# Side-chain replacements in a minibinder against a Streptomyces toluene-4-monooxygenase system B family protein

Target sequence: MSAIFIRAVFDGDLMVRLIPIDDTDSVASVAEAIAHQAVGTMVFPQDRPIGVWHDENLLDPKDTVGAVGIAPMDVLRVAYV

Starting binder sequence: SFRRYFRRLKRIFRRYFRRELKKNFRAFLRSPPPLPPNVGGSSEDVAAWKRETLRTLARESRRRFKRWLRRERRYLRRRFRR

Predicted structure:
């Protein structure tokens, strides 16, 4: 199984976005994929790291989607930290 | 007046929201579906799942857009007085 979709919510964005991710992707690469759609349009770019939350837990950027256990259509909250 | 000013901005943001939502939906429909374990393999079952998924996303996104507009209106109202 390659890609799943999750519901990305970037703080300050005006919509929920469907983002394709793979269970081998790192959380860091997921954050970059989400930022690619939201930052520079509705979210002002900042020189700070991007955090990703799943079920209220801040994820380690080095963990993989599969290791975290992110399921299809899960919500990922994203914000600068 | 602020009311006329914000009505114009709201129209611009609503057009952008609809465009982005359509673009996001199109991307979802073009990808191979990541089927949940209990969805049947028939083309009808896949289509039904996709429709329900998009209906749910649209509802969530419209709710978020309304909330976003309320915050933006308050922010701009303060600045309109200069």
């Amino acid at each position: 199984m390659s890609a799943i979709f999750i519901r990305a919510v970037f703080d300050g964005d005006l919509m929920v976005r469907l983002i394709p991710i793979d269970d081998t992707d790192s959380v860091a690469s997921v954050a970059e994929a989400i930022a690619h759609q939201a930052v520079g349009t509705m979210v002002f770019p900042q020189d700070r790291p991007i955090g990703v939350w799943h079920d209220e837990n801040l994820l380690d950027p080095k963990d993989t989607v599969g290791a975290v256990g992110i399921a299809p259509m899960d919500v990922l909250r994203v914000a600068y930290v | 007046s602020f009311r006329r000013y914000f009505r114009r901005l709201k129209r611009i943001f609503r057009r952008y929201f609809r465009r982005e939502l359509k673009k996001n939906f199109r991307a979802f429909l073009r990808s191979p579906p990541p089927l949940p374990p209990n969805v049947g393999g028939s083309s009808e079952d896949v289509a039904a799942w996709k429709r329900e998924t998009l209906r749910t996303l649209a509802r969530e996104s419209r709710r978020r857009f309304k909330r976003w507009l309320r915050r933006e209106r308050r922010y701009l109202r303060r600045r309109f007085r200069r």

The binder's two helices meet target residues L14 to L18, a largely nonpolar stretch running from a loop into a strand. Target R7, T41, M42 and M73 lie around it, and the loop between the binder's helices approaches target I4 and F5.

All structures and outcomes here are computed from models of the interface, not measured. Each variant is compared with the template, the best design up to that point. Residues belong to the binder unless labelled as the target's.

## Y16->L + F28->A + L57->M

Y16 rests on target L14 and M42, F28 on target F5 and L18, and L57 on target V16 and L18. Predicted binding is greatly reduced, and no reliable complex emerges. Stripping F28 of its ring may leave a hydrophobic gap, but the replacements cannot be judged separately. The starting design remains the template.

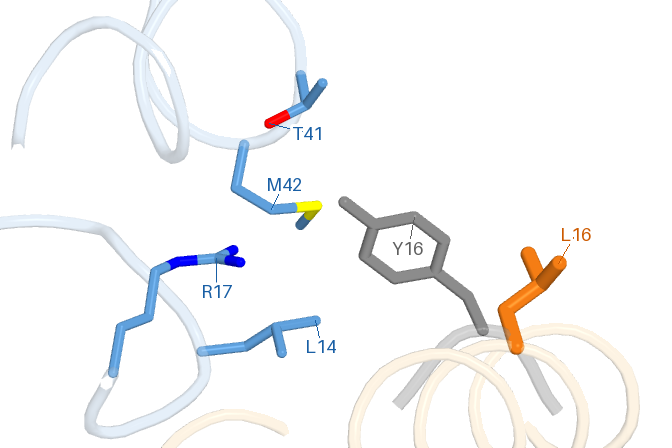
Y16->L overlaid on the template's pose near target L14, R17, T41 and M42, with the old side chain gray, the new one orange and target residues blue. The close-ups each come from a single predicted structure, whose polar contacts are dashed; the text goes by what most predictions agree on, which may be fewer bonds.

## E20->I + L21->A + E60->D

E20 and L21 contact target M15, while E20 and E60 form salt bridges with target R17 and R7, respectively. This combination sharply reduces predicted binding and leaves the binder's placement uncertain. Removing one acid, shortening the other and trimming a leucine could each contribute.

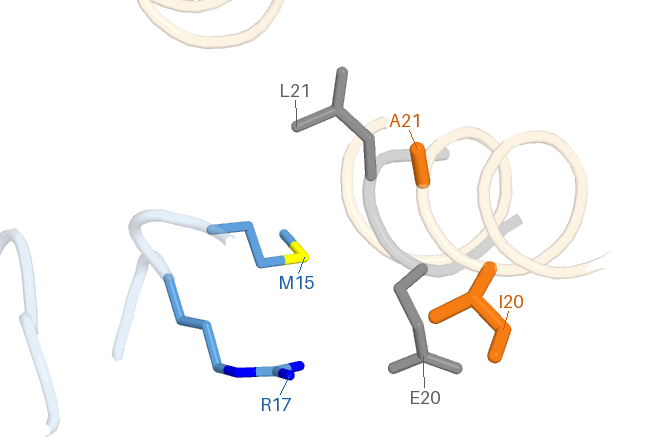
E20->I + L21->A overlaid on the template's pose, with target M15 and R17.

## I12->R + S61->N

I12, in the first helix, has no consistent target contact. S61, in the second, hydrogen-bonds to the backbone of target V16. Predicted binding is greatly improved, and both replacements enter the template.

N61 keeps the hydrogen bond and also lies against target M15 and V16, while R12 stays clear. Elsewhere, W49 gains contact with target M73 and E20 loses contact with target M15. A snugger polar fit at 61 is plausible, though R12 could help indirectly.

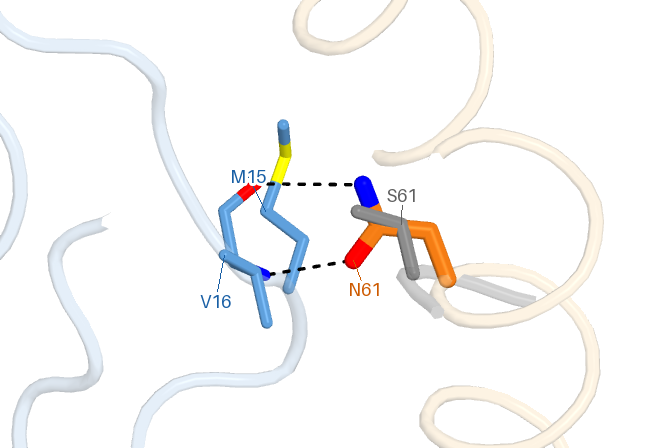
S61->N beside target M15 and V16.

## A27->E

A27, in the first helix, only grazes target F5. Predicted binding is essentially unchanged, so the template stands. Glutamate remains just as peripheral, which probably explains why its charge is tolerated.

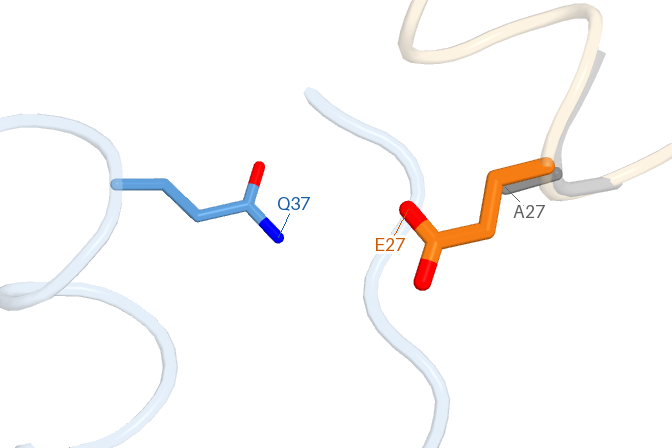
A27->E with target Q37.

## E20->K + F65->M

E20 pairs with target R17, and F65 leans on target L14. A large reduction in predicted binding follows, with no dependable binding geometry. Lysine would bring positive charge toward the arginine, and methionine offers no flat ring to the leucine; either may be responsible.

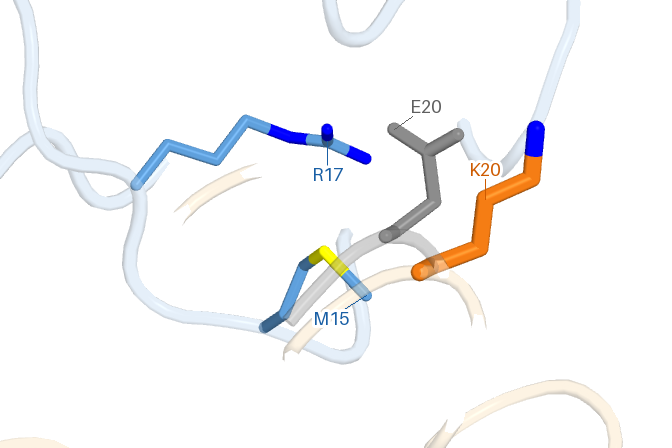
E20->K with target M15 and R17.

## P34->V + L57->H

In this template, loop residue P34 makes no lasting target contact, whereas L57 covers target V16 and L18. Predicted binding is strongly reduced, and the complex cannot be modelled with confidence. A polar ring on that nonpolar patch is the likelier cause, although it is not isolated.

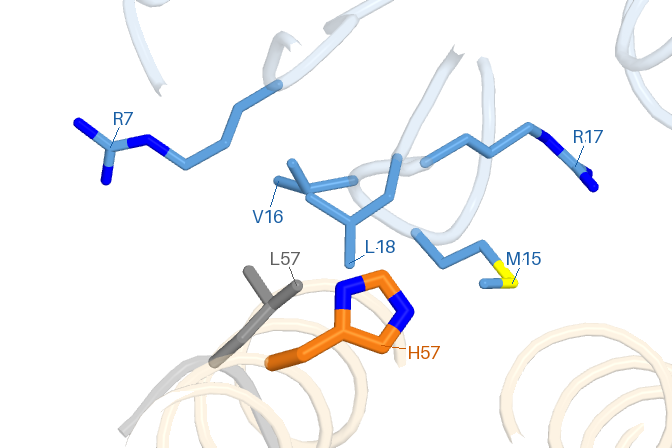
L57->H overlaid on the template's pose, with target R7, M15, V16, R17 and L18.

## E20->D + L57->H

The replaced residues are E20, the partner of target R17, and L57, over target V16 and L18. Predicted binding is much reduced.

D20 retains the salt bridge and touches target M15. H57 contacts target V16, R17 and L18 and hydrogen-bonds to the V16 backbone, while W49 loses target M73. With both H57 variants faring so poorly, the new bond may not repay the cost of burying a polar group.

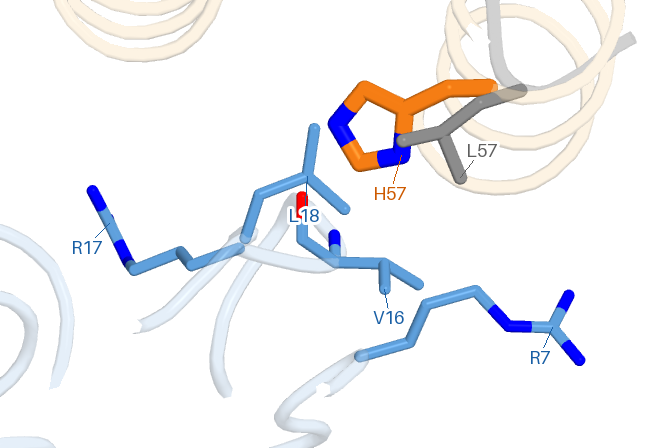
L57->H among target R7, V16, R17 and L18.

## Y16->K + E20->D

Y16 lies on target L14 and M42 and hydrogen-bonds to target T41; E20 bridges to target R17. The pair reduces predicted binding.

K16 reaches target T41 and M42 but gives up the hydrogen bond and target L14. D20 keeps its salt bridge. Positive charge near target R17, or the shorter acid, may account for the decline.

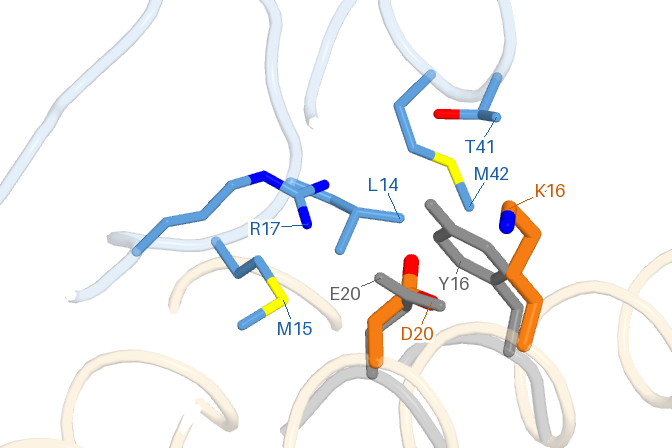
Y16->K + E20->D with target L14, M15, R17, T41 and M42.

## Y16->I

Here only Y16 changes, the residue contacting target L14, T41 and M42. Predicted binding stays about the same, and the template retains tyrosine.

I16 merely brushes target L14 and T41, but N24 gains contact with target M15 and a hydrogen bond to target Q37, perhaps compensating. The tyrosine therefore appears dispensable.

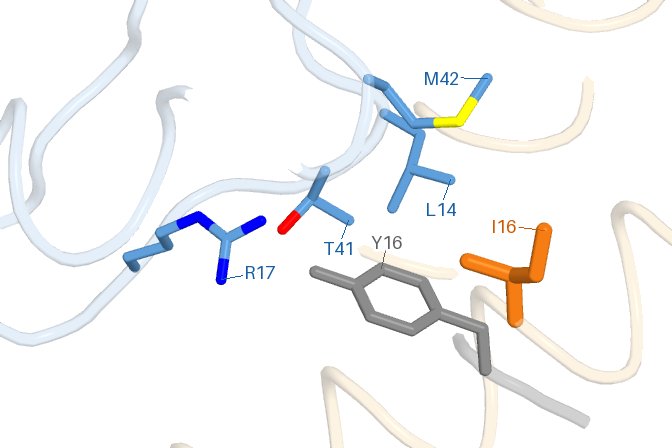
Y16->I near target L14, R17, T41 and M42.

## P37->L + N61->I

Loop residue P37 has no regular partner on the target. N61 touches target M15 and V16 and bonds to the V16 backbone. Predicted binding is severely reduced, with no credible docked arrangement. Isoleucine's side chain cannot make that hydrogen bond, though the loop replacement may also matter.

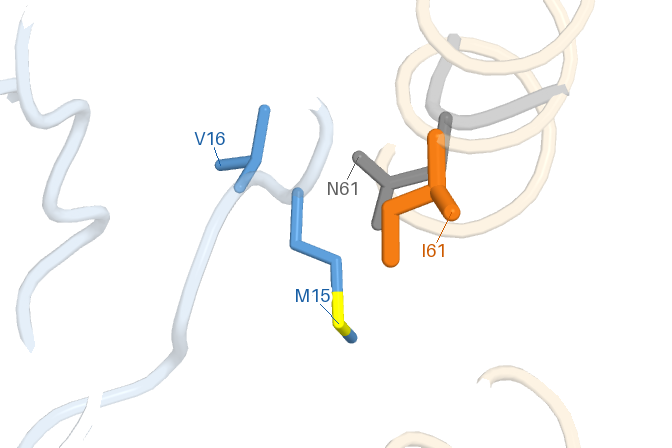
N61->I with target M15 and V16.

## P33->V + P34->V + R64->A

In the loop, P33 touches target M1 and P34 has no persistent contact. R64, in the second helix, lies across target L14, M15 and V16. Together the replacements greatly improve predicted binding, and all are carried forward.

V33 meets target F5. V34 nestles against target S2, A3, I4 and P72 and forms a backbone-to-backbone hydrogen bond with target A3. A64 scarcely reaches target L14, while F13 gains that residue, E20 regains target M15 and P32 meets target S2.

Unlike proline, valine has a backbone NH and favors extended conformations, so the loop can probably pair with the target's N-terminal segment. Removing the bulky, charged R64 may help too.

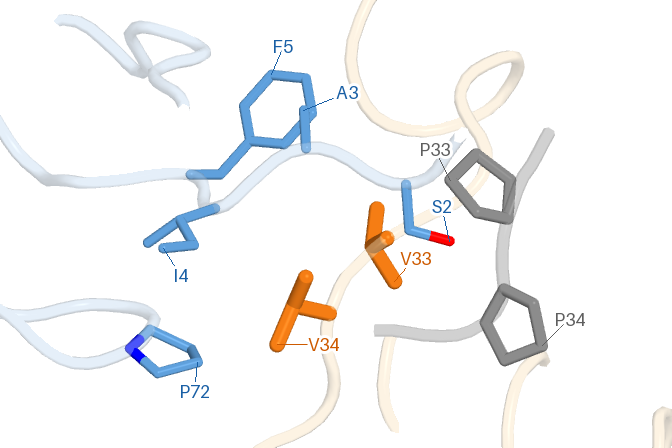
P33->V + P34->V with target S2, A3, I4, F5 and P72, the old binder overlaid on the new pose.

## N24->H

N24, in the first helix, contacts target R17 and L18 and hydrogen-bonds to the L18 backbone. Predicted binding is improved, and H24 joins the template.

Histidine preserves these interactions and extends to target Q37. K23 and Y16 gain hydrogen bonds to target Q37 and R17, respectively, although F25 loses target L18. The ring likely fills more space while still satisfying the target backbone.

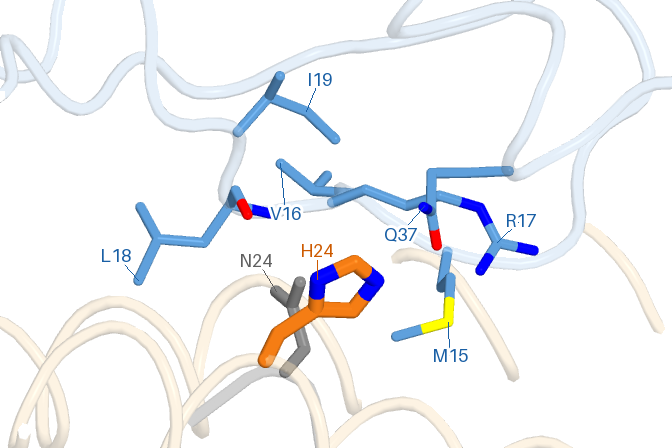
N24->H with target M15, V16, R17, L18, I19 and Q37.

## F17->H + V33->F + V34->I

F17 sits on target L14 and M15, V33 on target F5, and V34 against target S2, A3, I4 and P72. Predicted binding is reduced.

H17 and F33 keep the same partners. I34 retains the backbone bond but loses side-on contact with target A3 and P72. P32 loses target S2 and its backbone bond to target A3, and H24 loses target Q37. Larger side chains may unseat the loop, or H17 may be too polar for its neighbors.

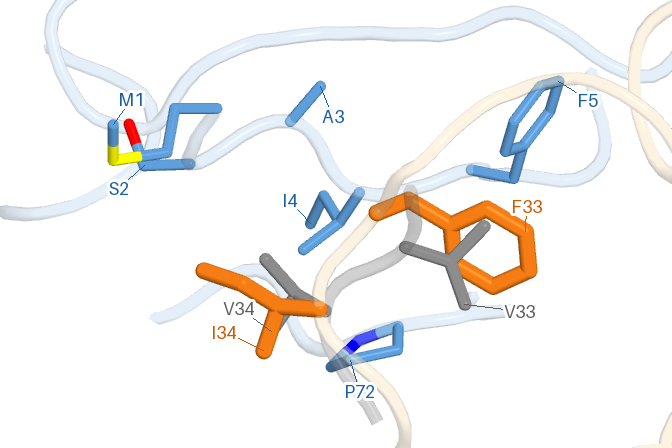
V33->F + V34->I with target M1, S2, A3, I4, F5 and P72.

## S31->Y + A64->F

S31 contacts target F5, and A64 only skims target L14 and V16. There is no appreciable change in predicted binding, and neither replacement is kept.

Y31 stays on target F5, F64 spreads over target V9, L14, M15 and V16, and W68 gains a bond to the target D13 backbone. The contacts do not explain why this extra coverage brings no benefit.

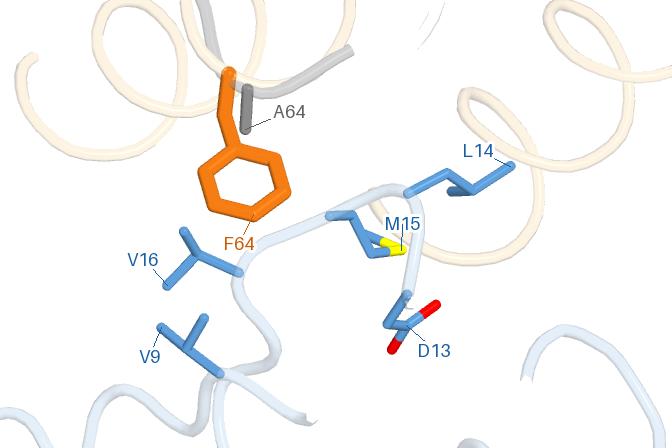
A64->F with target V9, D13, L14, M15 and V16.

## N61->I

N61 touches target V16 and hydrogen-bonds to its backbone. Replacing it alone greatly reduces predicted binding, leaving no trustworthy model of the complex. Serine and asparagine can both supply the bond, whereas isoleucine would probably leave the target backbone unsatisfied, and its branching may crowd the site.

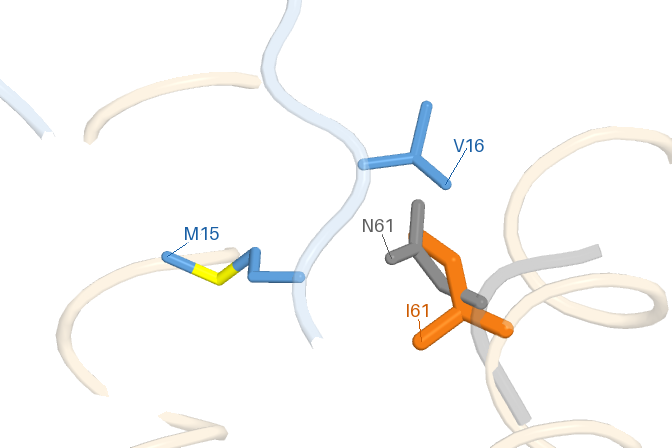
N61->I next to target M15 and V16.

## E20->P + A64->G

E20 contacts target M15 and pairs with target R17; A64 sits at the fringe of target L14 and V16. Predicted binding is heavily reduced, and the binder finds no well-defined position. Proline removes the salt bridge, and both new residues tend to destabilize helices, a likely added cost.

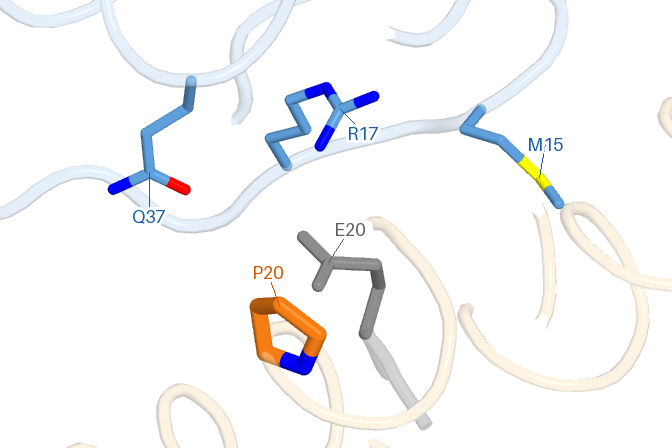
E20->P with target M15, R17 and Q37.

## The resulting design

The best design overall is the N24->H variant, carrying I12->R + N24->H + P33->V + P34->V + S61->N + R64->A. Its interface is modelled with confidence, and predicted binding is greatly improved over the start.

Final binder sequence: SFRRYFRRLKRRFRRYFRRELKKHFRAFLRSPVVLPPNVGGSSEDVAAWKRETLRTLARENRRAFKRWLRRERRYLRRRFRR

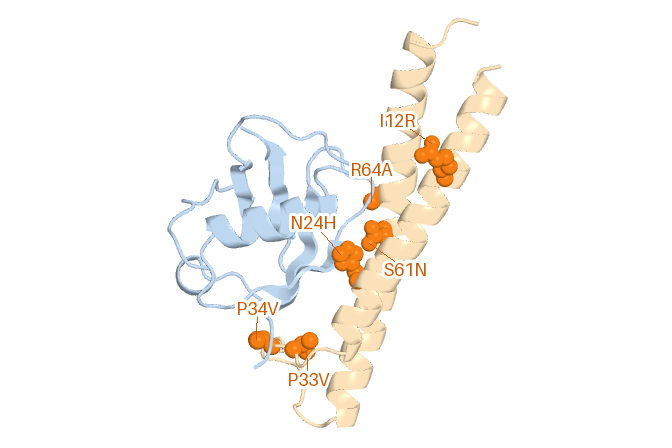
The whole final complex, with the target pale blue, the binder pale orange and side chains that differ from the start as orange spheres.

## What the target wants from a binder

The predictions favor hydrophobic cover for target F5, L14, M15, V16, L18 and M42, supplied by F13, F17, L21, F28, L57, F65 and W68. Within that cover, the target backbone calls for polar partners: asparagine at 61 for target V16 and histidine at 24 for target L18. Glutamates at 20 and 60 complement target R17 and R7. In the loop, valines at 33 and 34 accompany backbone pairing with target A3. Positions 16, 27, 31 and 64 tolerate some variation, though added bulk at 31 and 64 brings no predicted gain.

The clearest thing to avoid is isoleucine at 61. Evidence from combined replacements also argues against histidine at 57, losing the acid at 20, shrinking the hydrophobic anchors, enlarging the loop valines, and placing proline or glycine within the helices.